Edits to a nanobody against a SnoaL-like domain

A glutamine on one of the target's strands lay at the centre of the site, where the nanobody's framework, CDR2 and CDR3 converged. The target was a SnoaL-like domain-containing protein from Pseudomonadota. All structures and outcomes were computed, each effect being read from a predicted interface and none measured.

Target sequence: MMPNPSLDLEDRLAIQDLLFRYARAADTRDVAAFAGCFRPGRVHITGPGFEVRDAQQNIDTLASMFEWTMHKVHNHEYTVRDAQAQGYCYCVATHVKREQGRRVKIDWHIRYEDELVRADGAWRFVRRHLDVGLIETLPLD

Starting nanobody: EVQLVESGGGVVQPGGSLRLSCVASRINLGPLGAAWYRQTPGNQRDWLATIFSGGVTLYADSVKGRFTVSRDNAKNTVYLQMNSLRPEDTALYYCRDFLGRYWGQGTLVTVSS

Here is the predicted structure of the unmutated complex.
Amino acid sequence: MMPNPSLDLEDRLAIQDLLFRYARAADTRDVAAFAGCFRPGRVHITGPGFEVRDAQQNIDTLASMFEWTMHKVHNHEYTVRDAQAQGYCYCVATHVKREQGRRVKIDWHIRYEDELVRADGAWRFVRRHLDVGLIETLPLD
Amino acid sequence: EVQLVESGGGVVQPGGSLRLSCVASRINLGPLGAAWYRQTPGNQRDWLATIFSGGVTLYADSVKGRFTVSRDNAKNTVYLQMNSLRPEDTALYYCRDFLGRYWGQGTLVTVSS
């Protein structure tokens, strides 16, 4: 009856696709795609010392601080119940910027803690929380 | 055996308020999250409100603004505060954690003049 692995499969794949869309939207600076990962008009991202409720603001911040990013998502697990879900996803978010003319790589080792809802045929974030465990900085040049 | 027990139901006049409780045994509700549902005879259970493990809340349109879900992790309890009650809120009310497989007995709320 519940949970049934065969009944959950489509939701598990759709949630994974959401995680990948978020990562791609952030890395391509695609504001519309990024906002589309959340409930309409209800972007909500929290983390150490910050809270974001606007997709444009979040993407603009990324673009202004870093010349290149890659969000490498992995090791996710979600529990699905009644068109709602909660769980976690790991990510190594690689950022490249210039400091005094030299490129620096900054990796954030993140555990995302996520609340999700499925509405109108699509899974969307209710809130995404960043628990940042480790930050690594390495020179590239 | 994991058990969630609903209580706090009763008879109330339209416009009144009730606070329902859901007490868990053998599990900690905080890390799991919980949701409230209601059911009338002959109908499916309707989802009303969720409190996720992270504390975020979500409400069905039919109760938004009138019902509030909350929790007290020290008492291993989830609450549903119901205000501005209407006759159509008459139902058997249930709670369930995100991992729960079975429904309990529920607690009956009757709203009548």

Nanobody residues are numbered sequentially, not by an antibody scheme. The central glutamine was target Q84, flanked by R81 and Q86. Each mutant was made from the best design so far and compared with it.

G54R, in CDR2, was predicted to bind more tightly. Glycine had only grazed target E115 and R127, whereas arginine lay against E113 and formed a salt bridge with it. That pairing probably outweighed the nearby positive charge of R127 and a lost backbone hydrogen bond from binder D97 to target R81. The edit was kept.

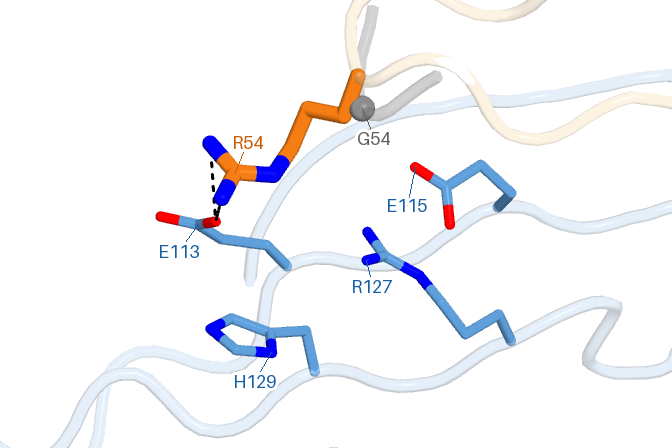
G54R near target E113, E115 and R127, with the old side chain gray, the new one orange and target residues blue. In every panel, a dashed line is a polar contact in that particular model; the text goes by what most predictions agree on, which may be fewer bonds.

F52W/R54G was strongly disfavored by the calculation and gave no reliable pose. In CDR2, F52 had rested against target Q84, Q86 and E115. Since position 54 merely reverted to its starting glycine, the tryptophan was the likely problem, perhaps fitting this surface poorly.

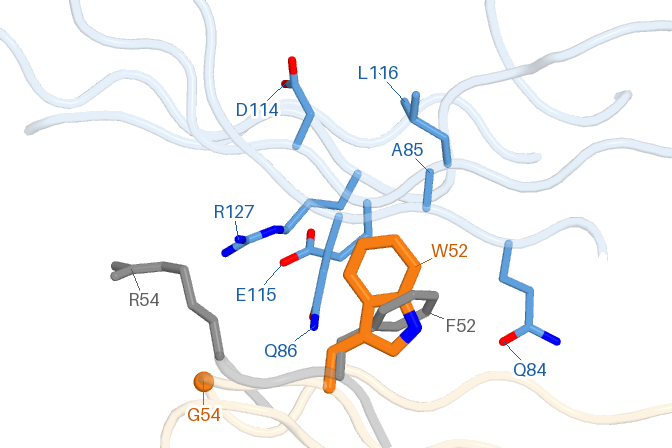
F52W/R54G laid onto the earlier pose, near target Q84, Q86, E115 and R127.

F52Q/R96Q was computed to be highly unfavorable, and the nanobody could not be placed with confidence. The edits removed both the CDR2 phenyl ring and the CDR3 arginine that paired with target D82. Either loss could have been responsible.

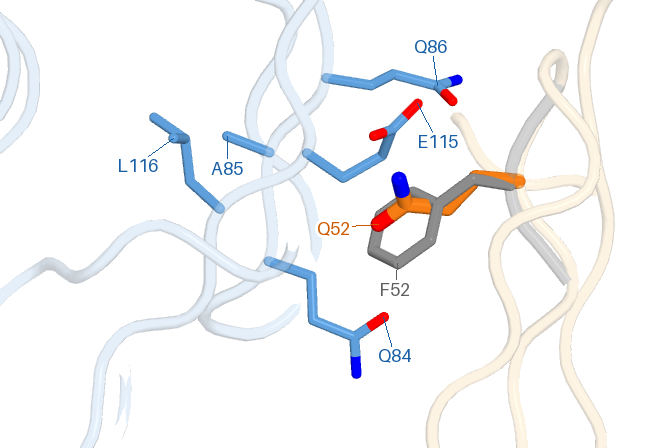
F52Q laid onto the earlier pose, near target Q84, Q86 and E115.

L32R/R54E was predicted to bind much more weakly. In CDR1, position 32 kept its backbone hydrogen bond to target Q86, but E54 replaced the salt bridge to target E113 with a like-charge pair. Binder L99 also lost a backbone hydrogen bond to target R81. Repulsion was a plausible cause, although neither edit was tested alone.

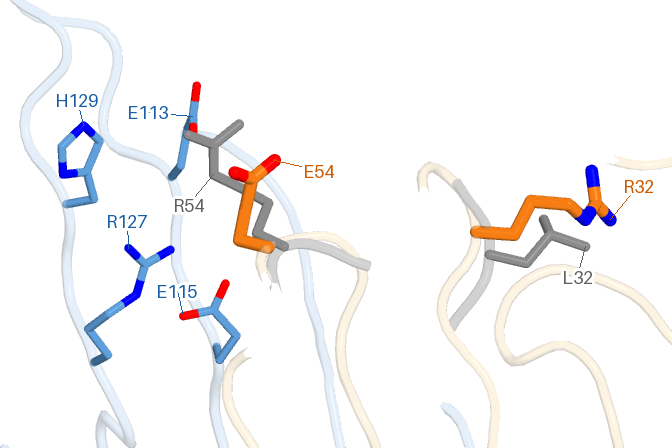
L32R/R54E, with target E113, E115 and R127.

V56G was predicted to be harmful. This CDR2 valine had nestled against target E115 and R127, while glycine only brushed E115. The small branched side chain apparently supplied useful packing.

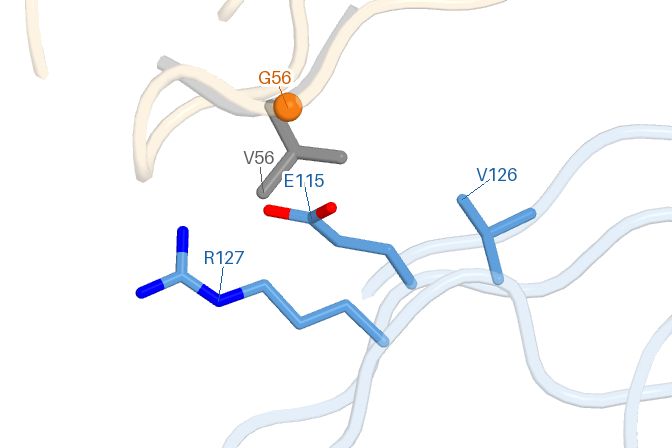
V56G beside target E115, V126 and R127.

L58N/F98W was favored by the calculation. In CDR2, leucine had touched target R39, Q84, V117 and V126, and asparagine instead made hydrogen bonds to R39 and Q84. In CDR3, tryptophan covered the same stretch from target T79 to Q86 as phenylalanine, adding contact with V80 and a hydrogen bond to T79. Binder R96 lost its salt bridge to target D82, while framework W47 gained contact there. Both edits were carried forward.

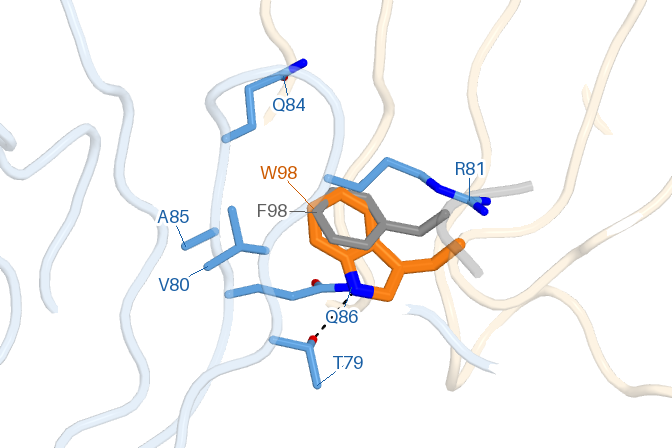
F98W among target T79, V80, R81, Q84 and Q86.

D97Y/L99S, both in CDR3, was predicted to be very harmful and left the pose uncertain. D97 had bonded to target R81 through its backbone, and L99 had scarcely reached it. These contacts did not explain so large an effect, though the loop's shape may have changed.

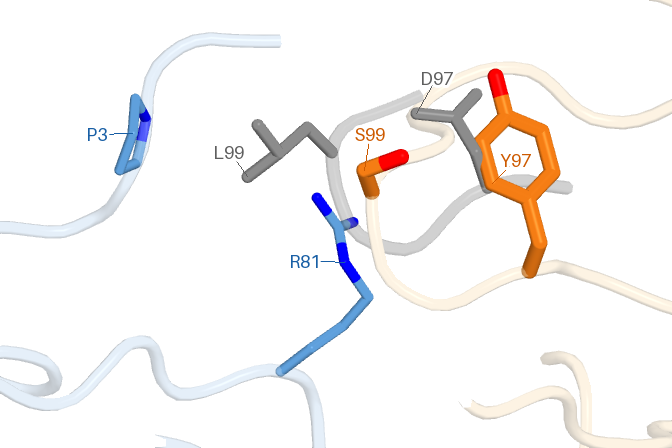
D97Y/L99S near target P3 and R81.

F52Y/L99F was computed to be highly unfavorable, with no dependable pose. L99 had contributed little contact, whereas F52 lay against target Q84, Q86 and E115. Every mutant that replaced F52 had lost its pose, suggesting a close requirement for phenylalanine, although each carried a second edit.

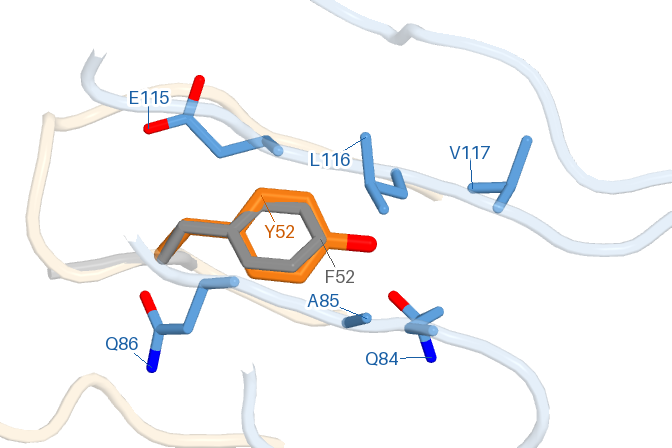
F52Y laid onto the earlier pose, near target Q84, Q86 and E115.

The reversion W98F was predicted to bind more weakly. Phenylalanine lost the hydrogen bond to target T79 and the contact with V80, and binder L99 gained contacts that did not make up the difference. This isolated a benefit of tryptophan, probably from its broader ring and its NH donor.

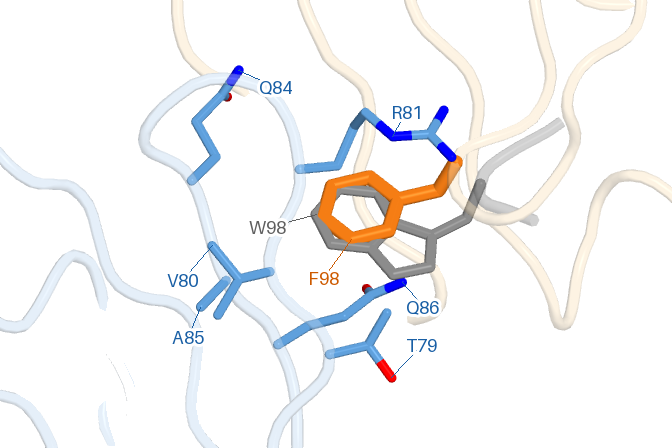
W98F among target T79, V80, R81, Q84 and Q86.

R54N/R101F was heavily disfavored by the calculation, and no trustworthy pose emerged. The mutant removed the arginine paired with target E113 and a CDR3 arginine that had touched target M1. Their separate effects were unresolved.

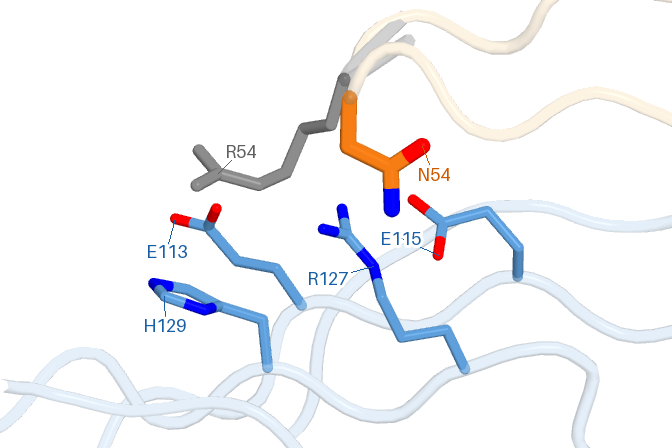
R54N laid onto the earlier pose, near target E113, E115 and R127.

V56Y/L99Y was computed to be unfavorable. Y56 touched target H44 and R127 but gave up valine's contacts with E115 and V126, while Y99 newly reached target T79. The large ring at 56 may have fitted less well than valine.

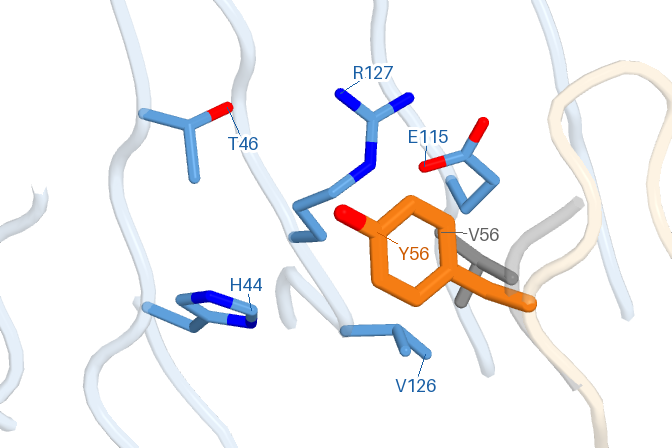
V56Y near target H44, E115, V126 and R127.

S53K/L99Y was predicted to be helpful. In CDR2, lysine retained the backbone hydrogen bond to target Q86 and lay along that residue in place of serine's side-chain hydrogen bond. Y99 again met target T79. Both edits were kept, and the contrast with the preceding mutant pointed to V56Y as the likely liability there.

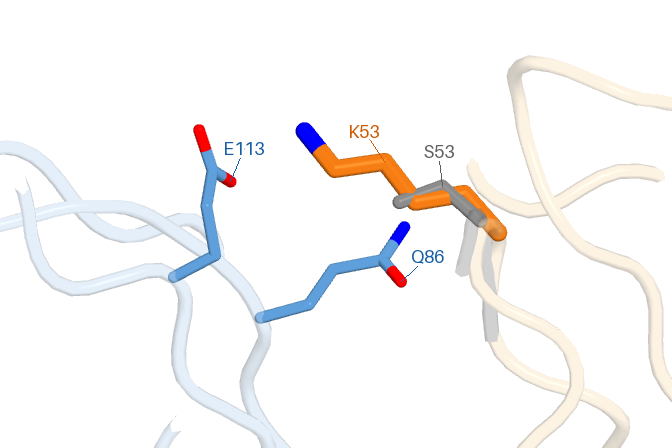
S53K beside target Q86 and E113.

R96W was predicted to be severely harmful, leaving no credible pose. By then this arginine's only interaction across the interface was a like-charge approach to target R81, so its contacts did not explain the result. It may have supported the shape of CDR3, or tryptophan may have been too bulky.

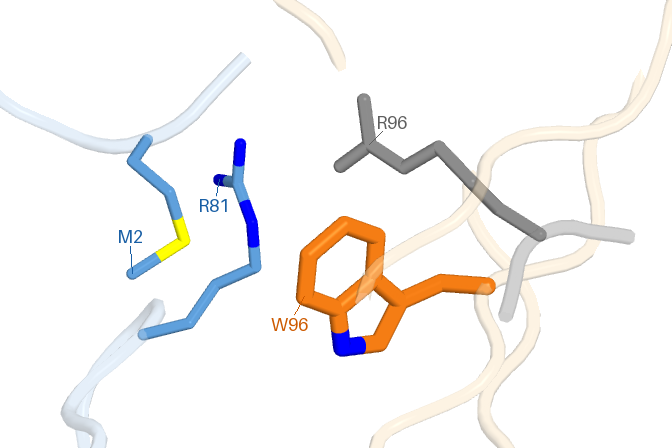
R96W near target M2 and R81.

D97E/G100R was disfavored by the calculation. Both original CDR3 residues had made backbone hydrogen bonds to target R81. E97 had no stable contact and R100 only skimmed R81, suggesting that the pair disturbed the loop's alignment with the strand.

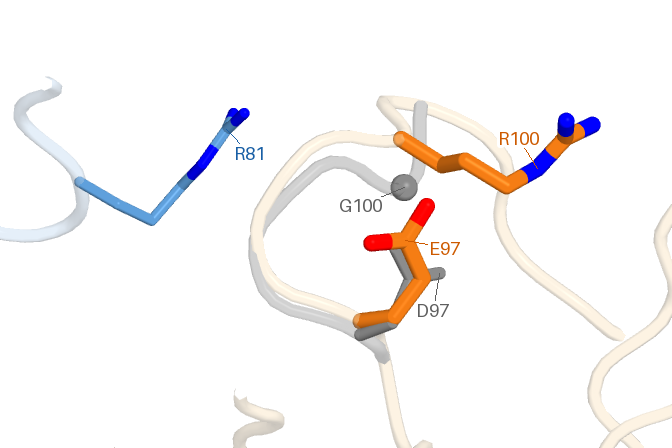
D97E/G100R beside target R81.

R54Y/N58W was predicted to bind far more weakly. Y54 made hydrogen bonds to target E113 and E115 but could not supply the salt bridge. W58 leaned on target R39, Q84 and V117 without asparagine's hydrogen bonds. Added aromatic contact apparently failed to compensate, though the edits were not separated.

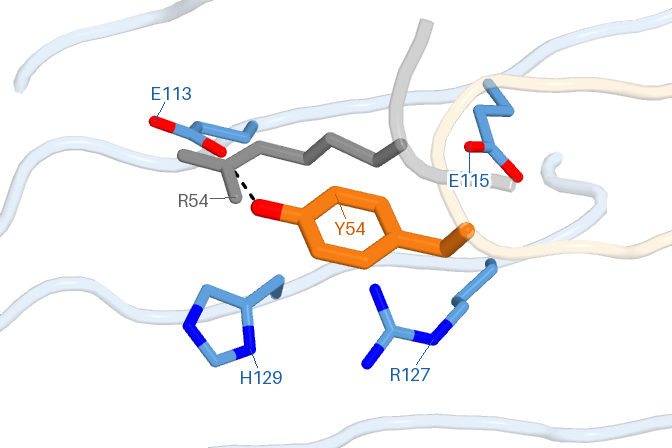
R54Y near target E113, E115 and R127.

Y99N was predicted to be harmless, with essentially no change, and the best design so far was retained. Asparagine lost tyrosine's contact with target T79 and only grazed R81. That contact therefore seemed dispensable, making S53K the likelier source of the earlier gain.

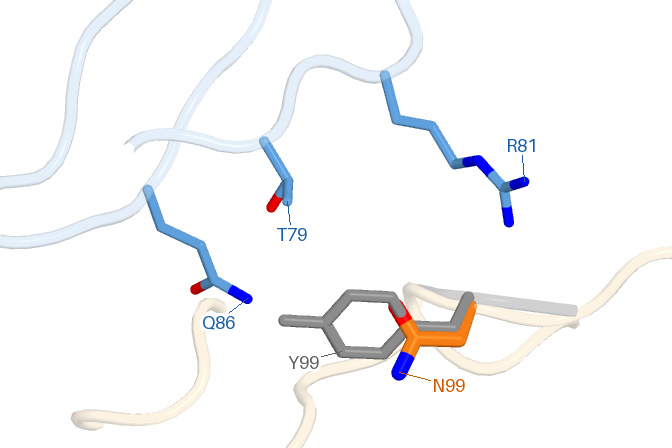
Y99N near target T79, R81 and Q86.

The best design overall carried S53K/G54R/L58N/F98W/L99Y. It had a confidently modelled interface and was predicted to bind much more tightly than the starting nanobody.

Final nanobody: EVQLVESGGGVVQPGGSLRLSCVASRINLGPLGAAWYRQTPGNQRDWLATIFKRGVTNYADSVKGRFTVSRDNAKNTVYLQMNSLRPEDTALYYCRDWYGRYWGQGTLVTVSS

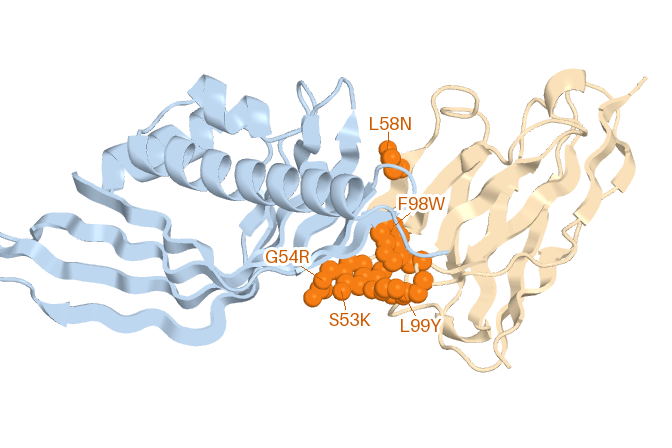
The final complex, with the target pale blue, the binder pale orange and side chains that differ from the start as orange spheres.

The predictions favored a binder that covered the target surface from T79 to Q86 and offered a positive charge to E113. The clearest preferences were tryptophan at binder position 98, arginine at 54 and a compact valine at 56 against target E115 and R127. Phenylalanine at 52, over target Q84, Q86 and E115, appeared hard to replace. Lysine at 53 and a hydrogen-bonding asparagine at 58 belonged to favored mutants but were never tested alone, while position 99 accepted tyrosine or asparagine.

The calculations also favored preserving binder R96 and the backbone hydrogen bonds from D97 and G100 to target R81. They argued against glycine at 56 and tryptophan at 96 and, with the caution due to paired edits, against a negative charge facing target E113 or larger aromatic rings at binder positions 52, 56 and 58.